Antibody Fv variants against a Rhodobacterales STAS/SEC14 domain-containing protein

The starting design is an antibody Fv that sits on a loop-rich face of a STAS/SEC14 domain-containing protein from Rhodobacterales. All structures and binding outcomes here are computed, and none is measured. Numbering is sequential along each chain.

Target sequence: MPCRYTLHPDIGILHCRFSGHLHLDDILGFVDRALRDPGHRDGTNILADARALTRLDIDGPAQRRLSDRLVALERWRGMPRSCAIIAAGEPVWSLVGSIVATTSLESPVVFDRFRNPSGALAFVGLNPRLHSDRFGYLPVP

Starting design: VH: QVQLVQSGAEVKKPGASVKVSCKAFGYNFLRSSRHWVRQAPGQGLEWVGWILPIKGFTRYAQKFQGRVTMTRDTSISTAYMELSRLRSDDTAVYYCARQNVITKEGLDSWGQGTMVTVSS VL: DIQMTQSPSSVSASVGDRVTIACQASQYVYNKLNWYQQRPGKAPQLLIYKASNLRSGVPSRFSGSGSGTDFTLTINSLQPEDFATYYCQQSDKMPWTFGGGTKLEIK

Backbone model:
């Protein structure tokens, strides 16, 4: 599946993995499913790994629609949270940066992007030395 | 070092409103949530609500919904809690406290408290 | 709302004693349980977060344990500055709720 998630309620993490070729509707449908999961507790932080994306077909209008939907979905949640997005390189890196910048203007979620897992784990409140293995990431050297 | 400094004690009559301020020093005001917790004399702690200063998002405990308003002024790193239609059972010390949005390590810094006394 | 039940409500103890305080949540809260110390006339201070993690600067004689619904704060070798009221608090679900407190007094 191009959009998959695993919930870790004990450490307060929604781990998302994106792969292959995505369009806007793929992301919107996925976000709706993840938000409806009863294991998605108040204040769950989001660790999104987009390094396996080969293509992200989201033009300017689609980026705006995604940002607007993410903002609308967050205004009713009970707690603020952080979202770290891991992306390997272009064109995904710049697209993620644009979505983060637009969404951050109007969202209580604190977003940032990262090239590798160690920074992203720290941004969602985890210790890379202790938690990398749980997500299938390489240990911190 | 993180510091939260609150406004001074208030004496109010029933039916009035009170607005308590909480100024933050030594950390990123915008990346932490501000919680309000009250304690009636001789009693335990009661959560009132929170505000996320970056955008002004708020949530209140149901008990206070409709009577409490939390706001902020980001230019002076200050959060506010206003409680209206005061009753004698609103007499309490009102604390502001912060939680880091990222680490979520509890309420790790507290203001000194503001005594609000409601008497006729 | 998640009710937090704390026991005992008070305890008398001597310097050097070991004290244990229990906290029970009415619903499963994972490890999202914090402990606070409140000295008379002062604001509460965070001691332990996520059930068992000591905040930086908290003496090692304090420890926390438990998960799910049953949690314990332990103070080994009680010191004069430890006579205070202790509160547990769940942070899994809004509204956040506190235990009723445990007052620790000099015997």
């Amino acid at each position: 599946m191009p959009c998959r998630y695993t919930l870790h309620p004990d450490i307060g993490i929604l781990h998302c993995r994106f792969s292959g070729h995505l369009h806007l509707d793929d992301i919107l449908g996925f976000v709706d499913r993840a938000l409806r999961d009863p294991g998605h507790r108040d204040g769950t932080n989001i660790l999104a790994d987009a390094r396996a994306l080969t293509r992200l077909d989201i033009d300017g209008p689609a980026q705006r629609r995604l940002s607007d939907r993410l903002v609308a979905l967050e205004r009713w949640r009970g707690m603020p949270r952080s979202c770290a997005i891991i992306a390997a390189g272009e064109p995904v890196w710049s697209l993620v940066g644009s979505i983060v910048a637009t969404t951050s203007l109007e969202s209580p979620v604190v977003f940032d992007r990262f090239r590798n897992p160690s920074g992203a784990l720290a941004f969602v409140g985890l210790n890379p030395r202790l938690h990398s293995d749980r997500f299938g990431y390489l240990p911190v050297p | 070092q993180v510091q939260l400094v609150q406004s001074g004690a208030e004496v109010k009559k029933p039916g009035a409103s009170v607005k308590v301020s909480c100024k933050a020093f030594g950390y990123n005001f915008l990346r932490s949530s501000r919680h309000w917790v009250r304690q009636a004399p001789g009693q335990g702690l009661e959560w009132v609500g929170w505000i996320l200063p970056i955008k002004g998002f708020t949530r209140y405990a149901q008990k206070f919904q409709g009577r409490v308003t939390m706001t902020r002024d980001t230019s002076i790193s200050t959060a506010y809690m206003e409680l209206s239609r005061l009753r004698s059972d609103d007499t309490a010390v009102y604390y502001c406290a912060r939680q880091n949005v990222i680490t979520k390590e509890g309420l790790d810094s507290w203001g000194q408290g503001t005594m609000v006394t409601v008497s006729s | 709302d998640i009710q937090m039940t704390q026991s005992p409500s008070s305890v008398s103890a001597s310097v050097g004693d070991r004290v244990t305080i229990a906290c029970q949540a009415s619903q499963y809260v994972y490890n999202k349980l914090n402990w606070y110390q409140q000295r008379p006339g002062k604001a509460p201070q965070l001691l332990i977060y996520k059930a068992s993690n000591l905040r930086s600067g908290v003496p090692s004689r304090f420890s926390g344990s438990g998960s799910g619904t049953d949690f314990t704060l332990t103070i080994n070798s009680l010191q004069p500055e430890d006579f205070a009221t202790y509160y547990c608090q769940q942070s899994d679900k809004m509204p956040w709720t506190f235990g009723g407190g445990t007052k620790l007094e000099i015997k």

At the centre, heavy-chain W50 and light-chain M94 and W96 surround the target's G78, M79 and P80. Heavy-chain L52 and F57 cover target P108, heavy-chain I102 and K104 hydrogen-bond to target N45, and light-chain Y30 and D92 meet target R41. Each variant is made from and compared with the incumbent, the best design so far.

The first variant carries heavy-chain R59->Q in CDR-H2, where the arginine only grazes target W76, R77 and G78. The result is a large predicted loss, and the starting design stays. No reliable pose emerges, and such light contacts do not explain the size of the drop, although arginine's reach or charge may matter.

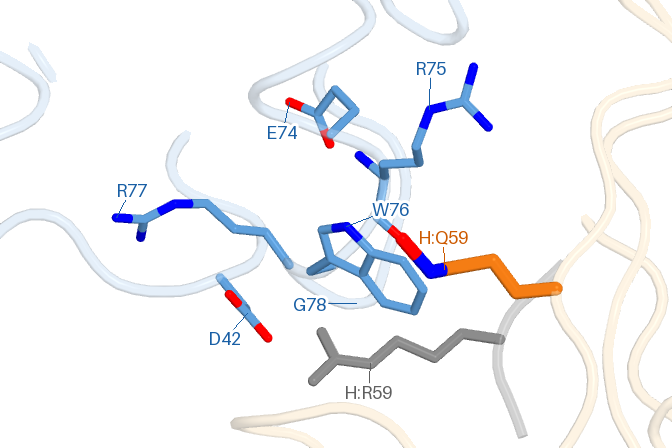
Heavy-chain R59->Q is shown near target W76, R77 and G78, with the old side chain gray, the new one orange and target residues blue. These views use one predicted model apiece and draw its polar contacts as dashes; the text follows the consensus of the predictions, so the two can differ.

Heavy-chain I102->F changes a CDR-H3 residue that rests against target F123 and hydrogen-bonds through its backbone to target N45. The variant ranks higher and becomes the incumbent. Phenylalanine keeps those contacts and adds target S82 and V110, while heavy-chain F57 gains packing against target E106. The broader ring probably covers this largely nonpolar patch more fully.

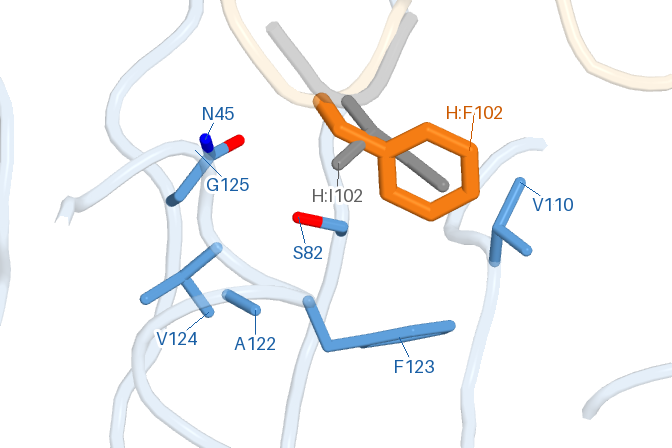
Heavy-chain I102->F is shown with target N45, S82, V110 and F123.

Heavy-chain K55->T shortens a CDR-H2 lysine that, in the incumbent, just brushes target S104. The edit is predicted to impair binding severely and is dropped. With no dependable model of the complex, the cause is uncertain, but threonine may be too short to reach the target backbone.

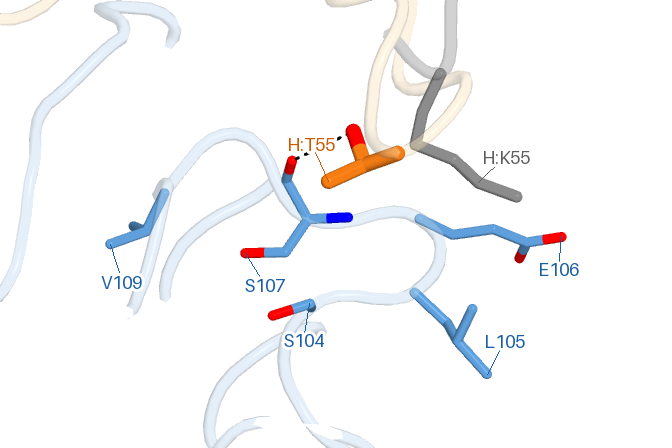
Heavy-chain K55->T appears beside target S104, L105 and E106.

The next variant pairs heavy-chain F57->W with light-chain S91->W. The CDR-H2 phenylalanine lies against target E106, S107 and P108, and the CDR-L3 serine scarcely reaches target M79. The pair ranks far lower and is set aside. It cannot be placed on the target with confidence. Either tryptophan could crowd the interface, and their effects cannot be separated.

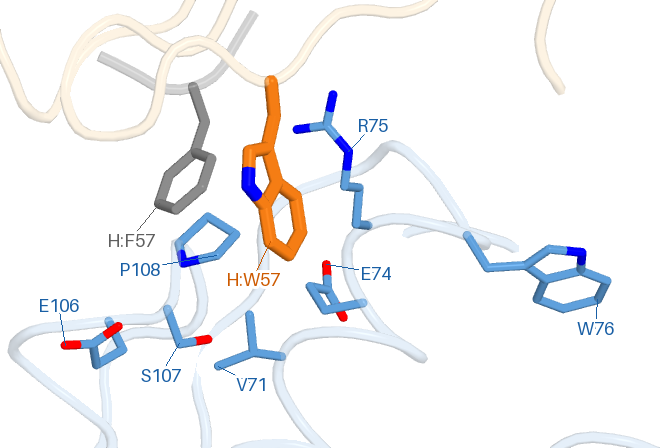
Heavy-chain F57->W is drawn with target E106, S107 and P108.

Heavy-chain F57->K replaces the same ring on target E106 to P108, this time alongside light-chain N31->F in CDR-L1, where asparagine hydrogen-bonds to the backbone of target D10. Together they are predicted to be very damaging, and neither is kept. The pose is unresolved. Losing the aromatic packing, the hydrogen bond or both could be responsible.

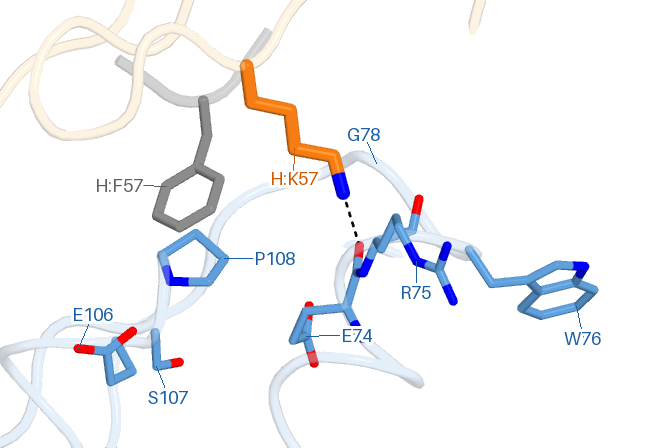
Heavy-chain F57->K is drawn with target E106, S107 and P108.

Heavy-chain K55->W puts a bulky ring in place of the lysine that skims target S104. A large predicted loss leaves the incumbent in place. There is no trustworthy pose to inspect, but since both threonine and tryptophan fare poorly, the position may need lysine's flexible chain and charged tip.

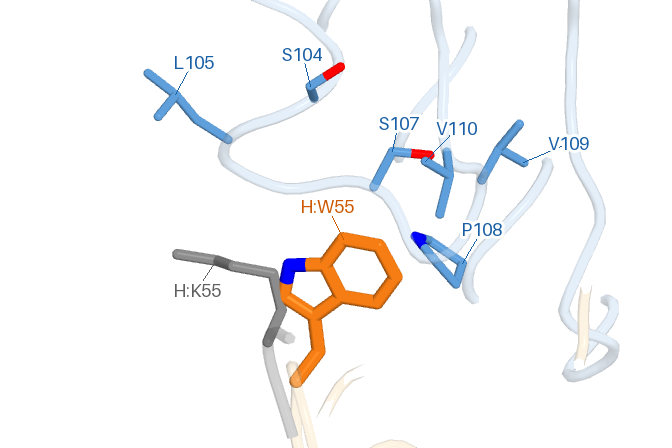
Heavy-chain K55->W is shown near target S104, S107 and V109.

Light-chain D92->N alters the CDR-L3 aspartate that forms a salt bridge with target R41. This variant ranks far lower and is not carried forward. Its placement on the target is uncertain. Asparagine has nearly the shape of aspartate but no charge, which suggests that the charge pairing is what counts.

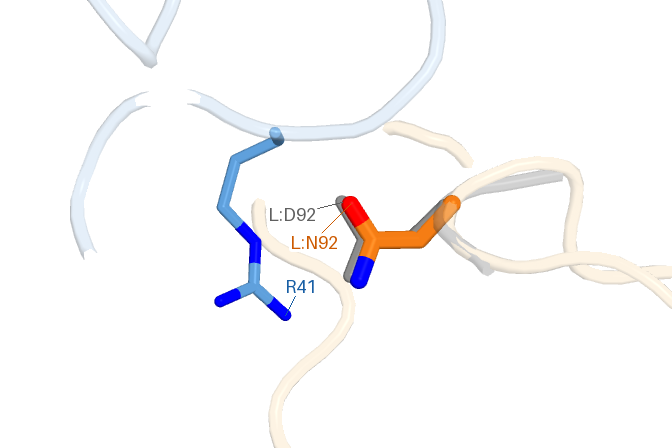
Light-chain D92->N is shown by target R41, with the variant laid onto the earlier design's pose.

Heavy-chain F102->V puts a small branched side chain where the ring contacts target S82, V110 and F123 and the backbone bonds to target N45. The edit is predicted to be strongly damaging, so phenylalanine stays. The model settles on no clear pose. Valine presumably falls short of the surface that the ring spans.

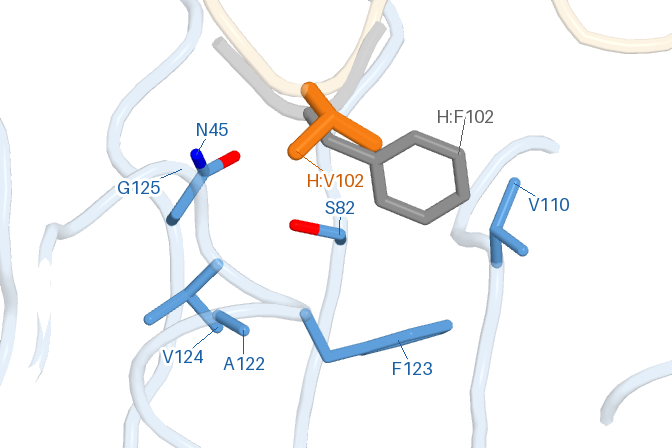
Heavy-chain F102->V appears with target N45, S82, V110 and F123.

Light-chain M94->L exchanges one hydrophobic residue for another in CDR-L3, where methionine leans on target M79. It brings a predicted gain and joins the incumbent. Leucine contacts target G78 as well as M79. Its branched, less flexible shape may fit this loop more snugly.

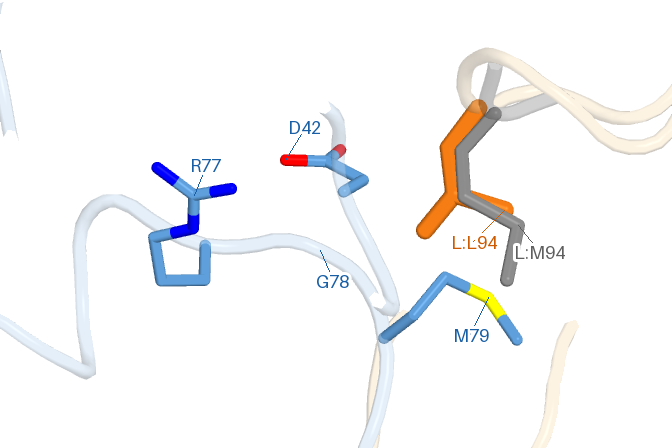
Light-chain M94->L is shown beside target G78 and M79.

Heavy-chain S33->V and R34->I come together in CDR-H1. The serine makes marginal contact with target P80, and the arginine has no consistent target partner. The pair is predicted to be advantageous, and both edits are carried forward. Valine now packs against P80, while isoleucine makes no lasting contact. Heavy-chain H35 gains packing with target M79 and light-chain K32 bonds to the backbone of target D42, though heavy-chain V101 loses its packing with target R81. Better cover of the proline is a plausible reason, but the isoleucine could also help by adjusting the antibody's own structure.

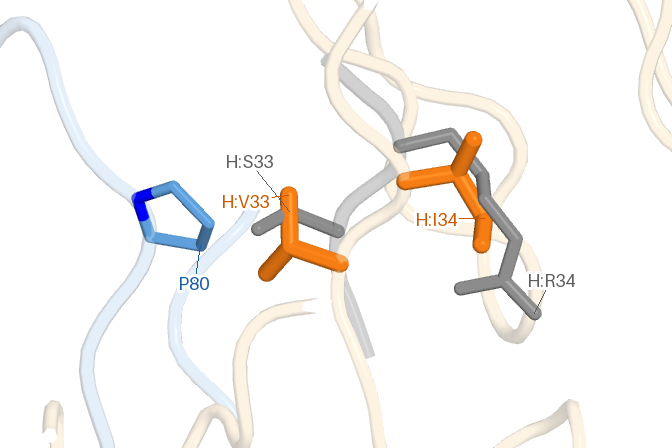
Heavy-chain S33->V and R34->I are shown with target P80.

Another variant combines heavy-chain F102->I with light-chain D92->Q, replacing the ring on target S82 and F123 and the acid paired with target R41. It ranks far lower, and the incumbent stands. Isoleucine retains only the F123 packing, without the backbone bond to target N45, and glutamine merely grazes target R41 and D42. Contacts with target S104, G125 and D10 also disappear. Both edits probably contribute, given the earlier single edits at these positions.

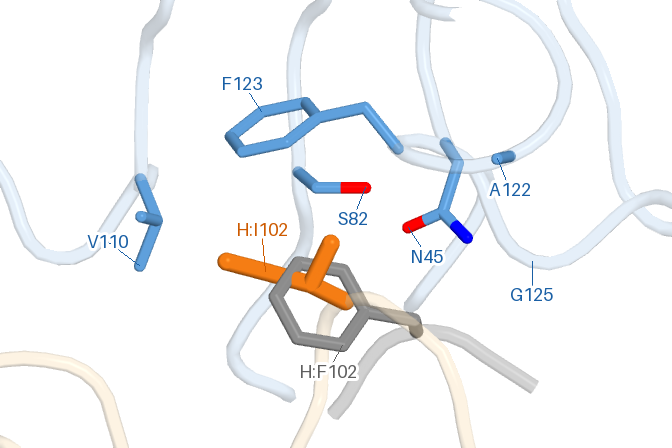
Heavy-chain F102->I is drawn with target N45, S82 and F123.

Heavy-chain V101->L lengthens a CDR-H3 residue that only just reaches target N45 and P80. The edit is predicted to improve binding, and this variant takes over as incumbent. Leucine settles against target P80 and V110, so its extra carbon seems to close a gap between nonpolar surfaces.

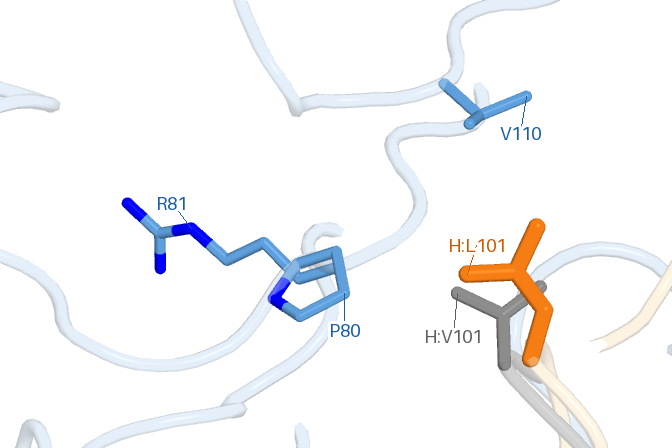
Heavy-chain V101->L appears with target P80, R81 and V110.

Heavy-chain K55->H replaces a lysine that now hydrogen-bonds to the backbone of target S104, S107 and V109 and lies along target V110. The predicted loss is large, and lysine is retained. Histidine keeps the bonds to S104 and S107 but loses V109 and V110, while heavy-chain L101 picks up target R81. A shorter, mostly neutral ring probably cannot serve a cluster of backbone carbonyls as lysine's ammonium group does, a reading that also fits threonine and tryptophan.

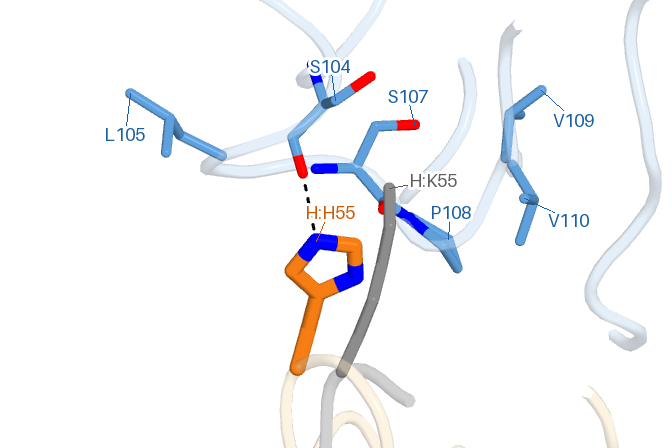
Heavy-chain K55->H is shown with target S104, S107, V109 and V110.

Heavy-chain V33->W greatly enlarges the side chain resting on target P80. It is predicted to be highly damaging and is not adopted. Tryptophan touches target P80 and R81, and CDR-H2 gains packing with target G78, S104 and V110. However, heavy-chain H35 and W50 lose target M79, and heavy-chain L52 loses P80. The ring appears to push its neighbours off the central loop, at a cost the added contacts do not repay.

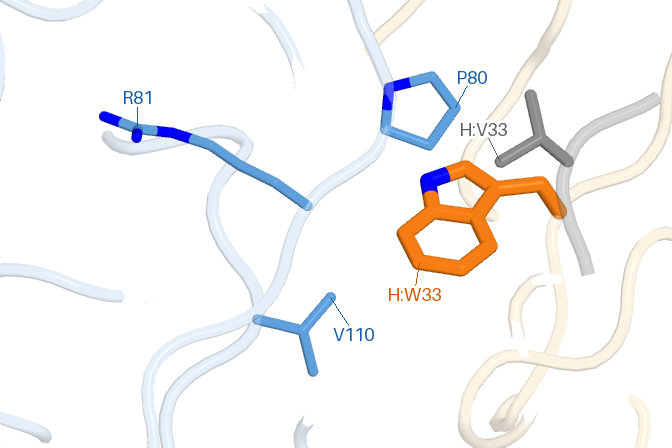
Heavy-chain V33->W is drawn beside target P80, R81 and V110.

Heavy-chain L52->M changes the CDR-H2 leucine lying across target P80 and P108. The edit is predicted to be tolerated, ranking about level, and the incumbent is unchanged. Methionine holds the same partners, although heavy-chain V33 loses target P80 and heavy-chain F57 loses target E106. A nonpolar side chain of similar size seems to do much the same job.

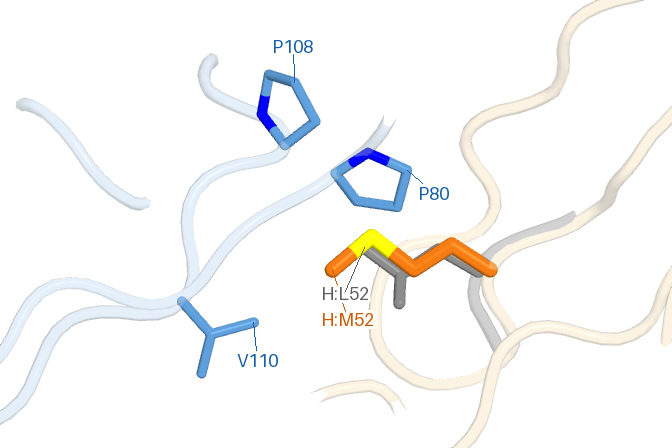
Heavy-chain L52->M appears with target P80, P108 and V110.

The best design overall carries heavy-chain S33->V, R34->I, V101->L and I102->F, with light-chain M94->L. It ranks far higher than the starting design, and its interface is predicted with confidence.

Final design: VH: QVQLVQSGAEVKKPGASVKVSCKAFGYNFLRSVIHWVRQAPGQGLEWVGWILPIKGFTRYAQKFQGRVTMTRDTSISTAYMELSRLRSDDTAVYYCARQNLFTKEGLDSWGQGTMVTVSS VL: DIQMTQSPSSVSASVGDRVTIACQASQYVYNKLNWYQQRPGKAPQLLIYKASNLRSGVPSRFSGSGSGTDFTLTINSLQPEDFATYYCQQSDKLPWTFGGGTKLEIK

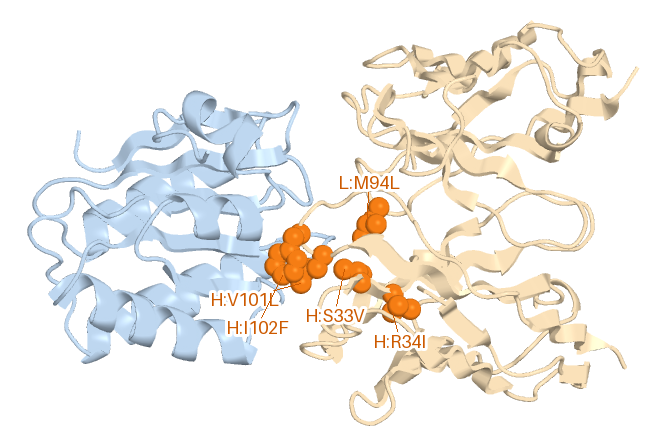
The final complex is shown with the target pale blue, the binder pale orange and the side chains that differ from the start as orange spheres.

The predictions favor close nonpolar packing around target G78, M79 and P80. Medium aliphatic side chains suit heavy-chain positions 33, 52 and 101 and light-chain position 94, beside the rings of heavy-chain H35 and W50 and light-chain W96. The gain with heavy-chain V33 is seen only together with I34. Heavy-chain position 102 does best with phenylalanine against target S82 and F123.

Around this core, the predictions favor lysine at heavy-chain position 55 for the backbone of target S104, S107 and V109, arginine at heavy-chain position 59, which in the final design bonds to the backbone of target R77, and aspartate at light-chain position 92 for target R41. Heavy-chain F57 and light-chain N31 and S91 look worth keeping, though they are changed only in pairs. The changes predicted to be costly are replacing those charged residues, even where their contacts look faint, shrinking heavy-chain F102, and crowding target P80 with a large ring at heavy-chain position 33.